# Reading a nanobody interface with a cold-shock domain

The target is a protein containing a cold-shock domain (CSD), a small β-barrel fold known for binding single-stranded nucleic acids. The nanobody's site covers a strand surface rich in aromatic side chains, along with neighbouring loops and a short helix. All structures and binding effects here are computed, not measured.

Target sequence: MIKGTCKWFNATKGYGFIAVEGEDDVFVHISEVQKCGITLEEGAVVTFEKQVGNNGKQSACNLALAE

Starting nanobody: EVQLVESGGGVVQPGGSLRLSCAASGFALEDYDMYWYRQAAGIERELIASITADGSHFYVKSVKGRFTISRDNSENTMYLQMNSLRAEDTGLYYCAKIEIKRSSSGRRSGYAIEYWGQGTLVTVSS

Co-folded model of the target and the binder:
């Protein structure tokens, strides 16, 4: 379970990035946002797990608002 | 060299069907998140469907239940099956590959490069 803050998310493009303290930004695909039924905006605090995808780069899964 | 070539567009009546193809070269399509976008006259390109490298599908509300994204890894080709077409589906359809990058300059550490095809025109008219 990793905690991070949404850097930006663009629903028209279908992806964005989550900032994690002390680590590289993590890619997030719109499919994960839709699965949890939230609106992901800059500054939102979230919890998630990493998965390997897009050319071996890590992306977010099991996304949820931390509140 | 990355290349994407869309095909399969045409003129169709409302309620009709088309299957679009996106032939990829220069990379293995299955290793990347792949996207379909469309652009109607006078507006920006908008995402309509995508398939992730690990096999998840996404559709925007306006096409969900009517459009199906798929891929054939042996042919390195992505497809968009479009059923129950409506006038508002008219537009130029693009496939896209998103490549994730990291900045080393101290700016934002993550960004993406988008690769696009030339598009294939779909016209839905009576």
């Amino acid at each position: 379970m990793i905690k991070g803050t949404c850097k930006w998310f663009n629903a028209t493009k279908g992806y964005g990035f989550i900032a994690v303290e002390g680590e590289d930004d993590v890619f997030v695909h719109i499919s994960e946002v839709q699965k949890c039924g939230i609106t992901l905006e800059e500054g939102a605090v979230v919890t998630f797990e990493k998965q390997v995808g897009n050319n071996g780069k890590q992306s977010a899964c099991n996304l949820a608002l931390a509140e | 060299e990355v290349q994407l070539v869309e095909s399969g567009g045409g003129v169709v009546q409302p309620g009709g069907s088309l299957r679009l193809s996106c032939a990829a070269s220069g990379f293995a399509l299955e290793d990347y998140d792949m996207y379909w976008y469309r652009q109607a006259a006078g507006i920006e390109r908008e995402l309509i469907a995508s398939i992730t490298a690990d096999g998840s599908h996404f559709y925007v509300k306006s096409v969900k239940g009517r459009f199906t994204i798929s891929r054939d890894n042996s042919e390195n080709t992505m497809y968009l099956q479009m059923n129950s077409l409506r006038a508002e589906d008219t537009g130029l359809y693009y496939c896209a590959k998103i490549e994730i990058k990291r900045s080393s300059s101290g700016r934002r550490s993550g960004y993406a490069i988008e690769y696009w095809g030339q598009g294939t025109l779909v016209t839905v008219s009576s």

Residues are numbered sequentially along each chain, not by an antibody scheme. Each candidate makes one edit to the reference, the best nanobody so far.

## CDR1 and CDR2

What does D33Y do, replacing a short acid in CDR1 with an aromatic ring?

Prediction: The effect is about neutral, and the reference stays. Binder D33 lies against target H29 and N54. Tyrosine keeps H29, reaches target F27 and G53, and hydrogen-bonds to target S59 and, through its backbone, N54. The wider reach brings no net gain.

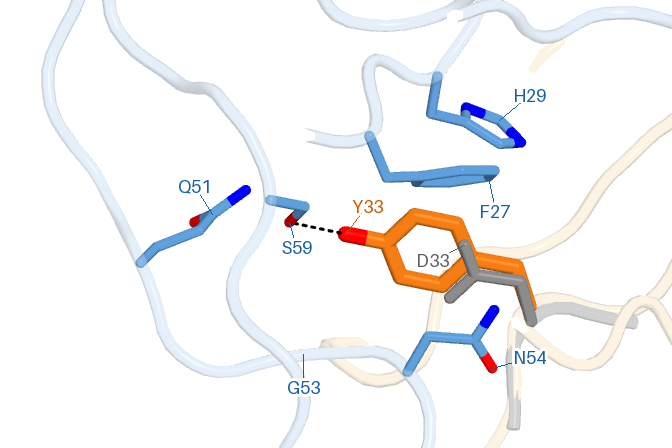
D33Y, with the old side chain gray, the new one orange, and target F27, H29, Q51, G53, N54 and S59 blue. Throughout, dashed lines are the polar contacts of just the one model drawn; the discussion ignores those that don't recur across predictions.

How does D54S fare, trading an acid in CDR2 for a small hydroxyl side chain?

Prediction: The effect is strongly positive, and this candidate becomes the reference. Binder D54 only grazes target Q51, and serine makes no lasting contact, so contacts do not explain the gain. One possibility is that this spot favors a small, uncharged residue.

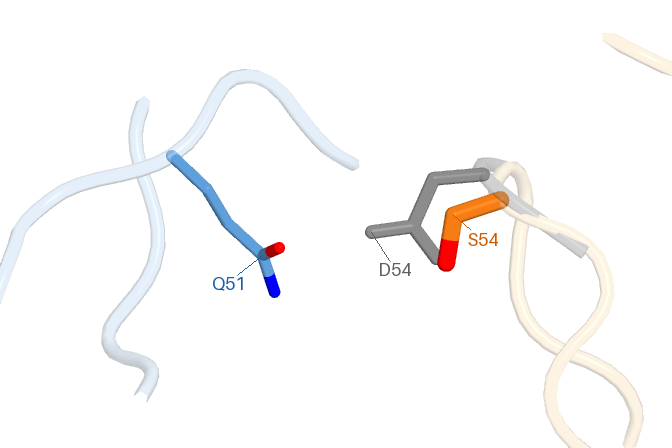
D54S beside target Q51.

What if CDR1 takes a longer, neutral amide, D33Q?

Prediction: The candidate is far less likely to bind, by the model. Glutamine hydrogen-bonds to target H29 but gives up the contact and backbone hydrogen bond that D33 makes with target N54 in this reference. Binder F58 gains target H29, while binder Y35 loses target Y15 and binder L47 loses target K13 and I30.

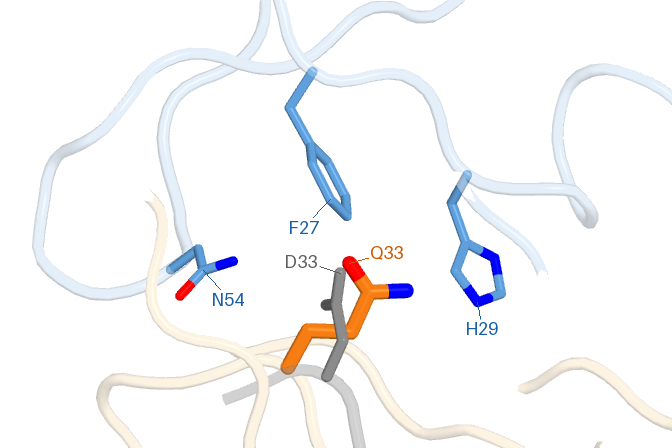
D33Q with target F27, H29 and N54.

And a ring with no hydroxyl, D33F?

Prediction: This edit is expected to destabilize the complex greatly. Phenylalanine touches target F27, H29 and N54 but lacks the backbone bond to N54. Binder Y32 also loses its hydrogen bond to target N55. Tyrosine's bond to target S59 may be why it fares better here, though it is compared with an earlier reference.

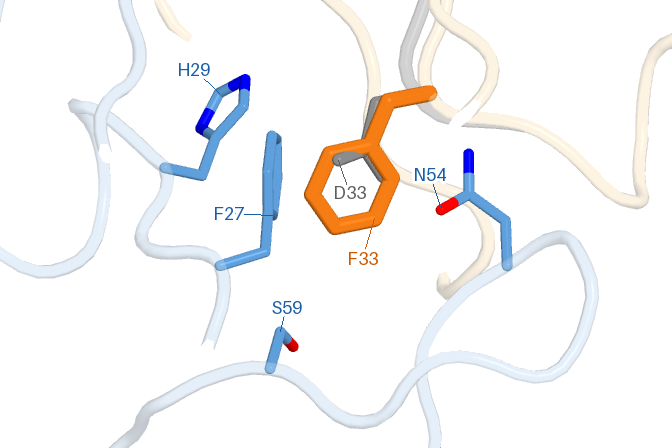
D33F with target F27, H29, N54 and S59.

What happens when F58V shrinks a CDR2 ring to a small branched side chain?

Prediction: Little changes, and F58 is kept. Valine meets the same target helix residues, I30, S31 and Q34, although binder L47 loses target K13. This patch apparently does not require a ring.

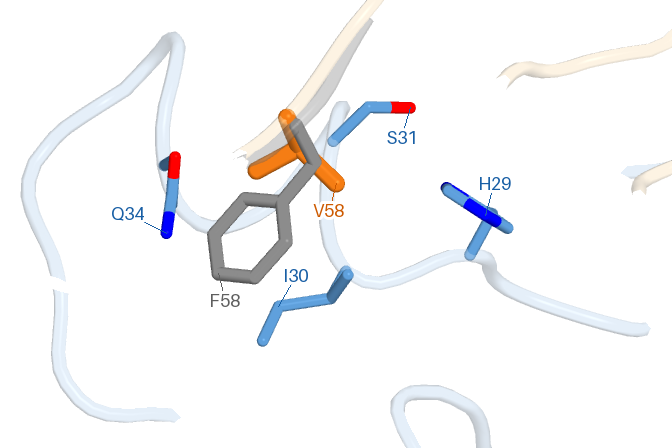
F58V with target H29, I30, S31 and Q34.

## CDR3 and CDR1 on the aromatic face

What comes of giving a CDR3 glycine a side chain, G110L?

Prediction: The edit stabilizes the modelled complex and is carried forward. Glycine offers only a backbone hydrogen bond to target D25. Leucine keeps it and settles against target F17 and D25. Covering the nonpolar ring plausibly outweighs the losses: binder I100's backbone bond to target K57 and binder R102's close fit against target D24.

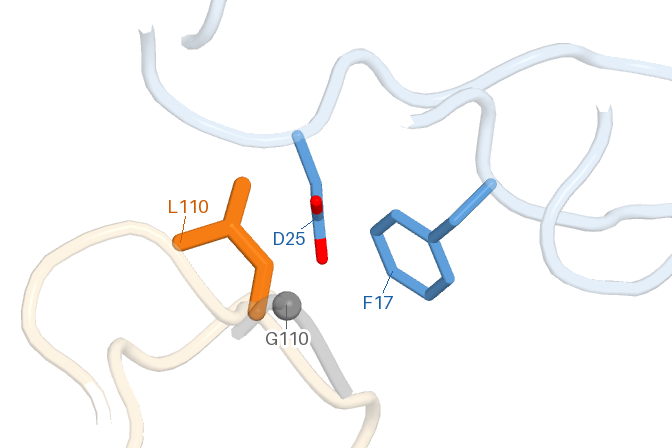
G110L with target F17 and D25.

How does the complex respond to I98Y, a larger and more polar residue in CDR3?

Prediction: The effect is negative. Binder I98 rests on target Y15 and F27, with a backbone bond to target N54. Tyrosine keeps both rings, adds target H29, and bonds to the backbone of target K13 instead. The nanobody shifts, forming some new contacts but breaking those of binder Y32, D33 and Y35 that include the hydrogen bond to target N55. The ring may fit only by displacing its neighbours.

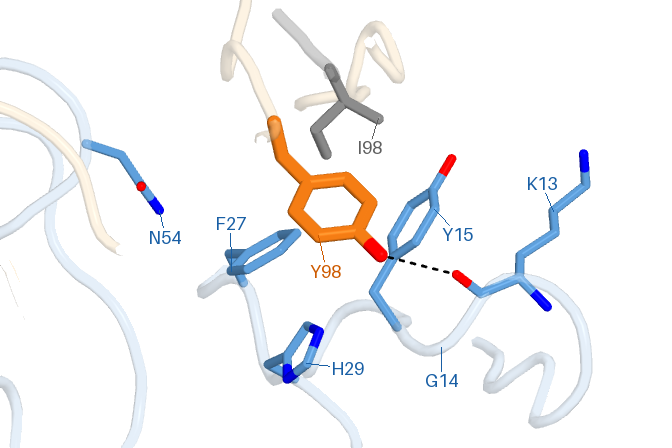
I98Y with target K13, G14, Y15, F27, H29 and N54.

Back in CDR1, what about a short, neutral side chain, D33T?

Prediction: By the model, binding becomes much less likely. Threonine retains the backbone bond to target N54 but no longer nestles against N54 or target H29, and binder I98 loses target F27. The backbone bond alone seems insufficient.

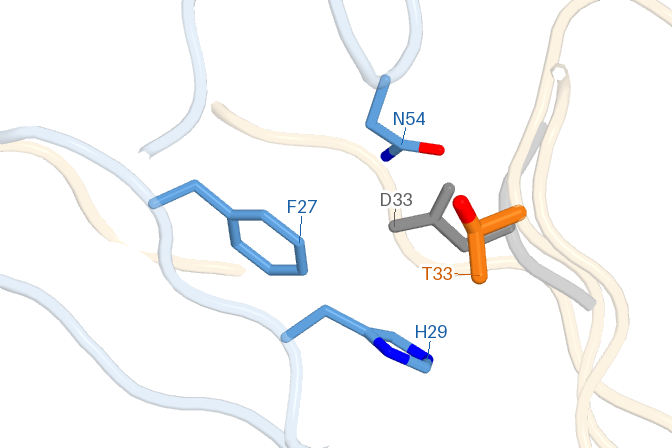
D33T with target F27, H29 and N54.

What do the extra methyl groups of A112V do in CDR3?

Prediction: The effect is positive, making this the new reference. Alanine touches target Y15, whereas valine spans both Y15 and target F17. A compact nonpolar side chain probably covers these adjacent rings more fully.

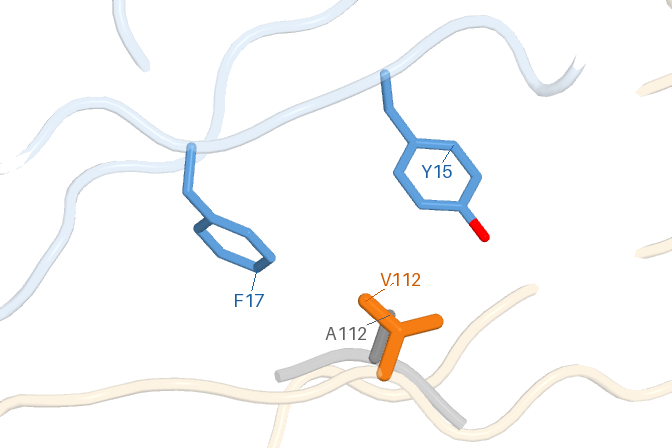
A112V with target Y15 and F17.

## Around the target's histidine and neighbouring rings

Suppose a CDR2 serine becomes histidine, S50H: what follows?

Prediction: The modelled complex is strongly destabilized. Binder S50 hydrogen-bonds to target H29, while histidine merely brushes target H29, I30 and S31. Binder D33 also loses target N54, and binder Y35 loses target Y15. A short hydroxyl side chain seems to fit where a ring cannot.

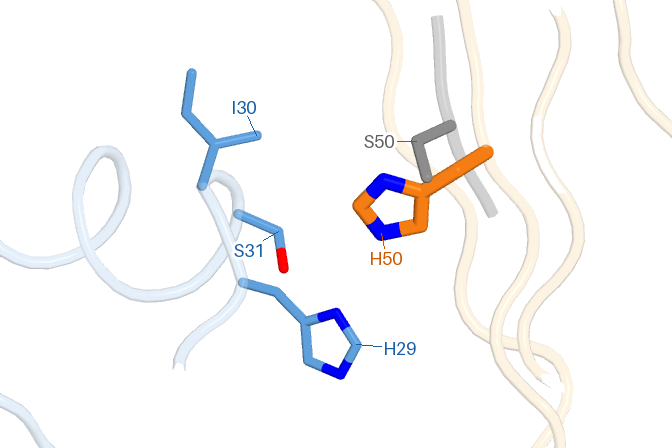
S50H with target H29, I30 and S31.

Where does V112Y lead, enlarging this CDR3 position again?

Prediction: The effect is large and negative. Tyrosine keeps target Y15 and reaches target W8, but leaves target F17, and binder I100 loses target K57. Taken together, alanine, valine and tyrosine suggest that spanning Y15 and F17 matters more than bulk.

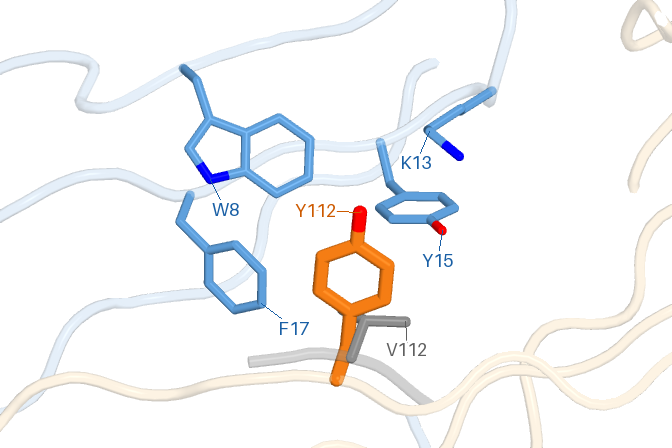
V112Y with target W8, K13, Y15 and F17.

How does a flexible, positively charged residue do in CDR1, as Y35R?

Prediction: The model makes this candidate far less likely to bind. Binder Y35 lies against target Y15 and H29. Arginine keeps Y15 and hydrogen-bonds to H29 and the backbone of target K13. However, binder Y32 loses its bond to target N55, and binder D33 loses H29 and its backbone bond to target N54. The new bonds may not repay this disruption.

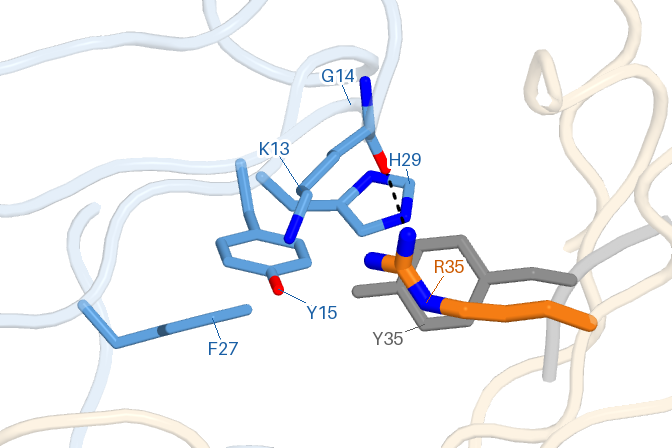
Y35R with target K13, G14, Y15, F27 and H29.

## The helix and the flanking loop

What does an added hydroxyl do in CDR2, with F58Y?

Prediction: Modelled stability is about the same, so the reference stands. Tyrosine contacts target I30, S31 and Q34, just as phenylalanine and valine do, and adds no hydrogen bond to the target.

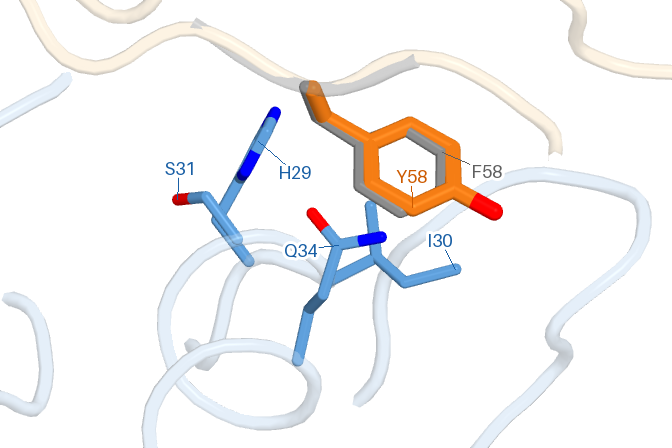
F58Y with target H29, I30, S31 and Q34.

What if T52Q lengthens a polar side chain in CDR2?

Prediction: The edit is expected to destabilize the complex sharply. Both residues touch target H29, and glutamine adds a hydrogen bond to target S31. The contacts leave this result unexplained.

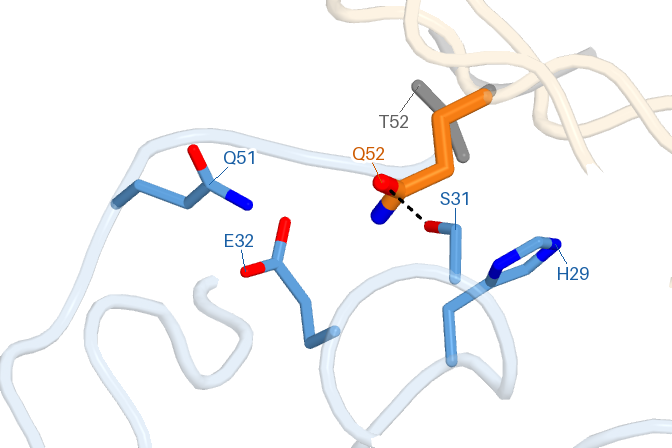
T52Q with target H29, S31, E32 and Q51.

What follows from removing a hydroxyl in CDR1, with Y32F?

Prediction: The candidate is about as likely to bind, by the model, and Y32 stays. Phenylalanine loses the hydrogen bond to target N55 but still leans on that residue, suggesting that the hydroxyl is dispensable.

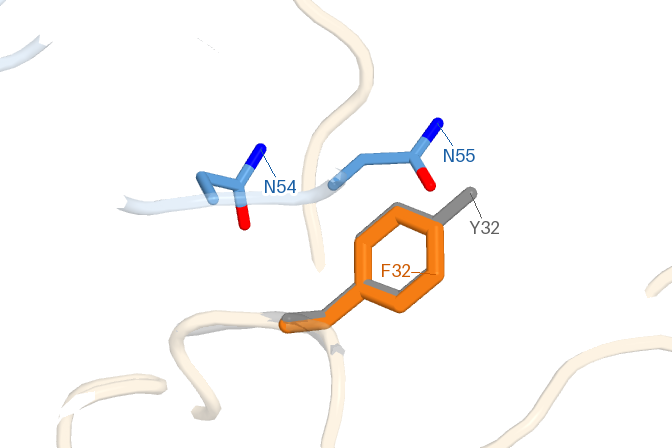
Y32F with target N54 and N55.

How does a larger, nonpolar side chain fare in CDR2, as S54L?

Prediction: The effect is negative. Serine at most grazes target Q51, while leucine sits firmly against it. Meanwhile, binder D31 and D33 lose their backbone bonds to target N55 and N54, respectively, and binder Y32 no longer rests on N55. Bulk here may pry CDR1 from that loop.

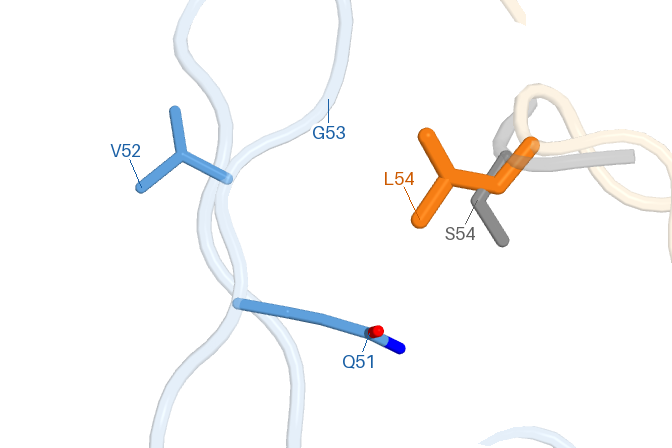
S54L with target Q51, V52 and G53.

## The whole interface

The best design is D54S+G110L+A112V, predicted to be far more likely to bind than the start, with a confidently modelled interface.

Final nanobody: EVQLVESGGGVVQPGGSLRLSCAASGFALEDYDMYWYRQAAGIERELIASITASGSHFYVKSVKGRFTISRDNSENTMYLQMNSLRAEDTGLYYCAKIEIKRSSSGRRSLYVIEYWGQGTLVTVSS

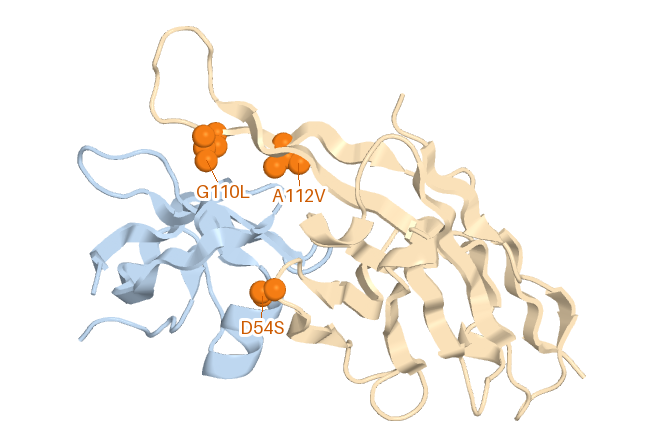
The final complex, with the target pale blue, the binder pale orange and the side chains of D54S+G110L+A112V as orange spheres.

What does this target want from a binder? The predictions favor aliphatic CDR3 side chains, I98, I100, L110 and V112, over the target's Y15, F17 and F27. Around them, binder R102 and E114 form salt bridges with target D24 and K13, and framework Y37 and L47 hold the target's T12–K13 loop, although no candidate tests these residues.

At target H29, the predictions favor keeping binder D33, Y35, S50 and T52, with tyrosine the only tolerated replacement tried at 33. Binder position 54 does best small and neutral. Position 58 accepts valine, phenylalanine or tyrosine, and position 32 accepts either of those rings.

The predictions disfavor the bulkier residues tried at binder positions 50, 52 and 54, arginine at 35, and tyrosine at 98 or 112. They also caution against gaining a local contact while loosening CDR1's hold on target H29, N54 and N55.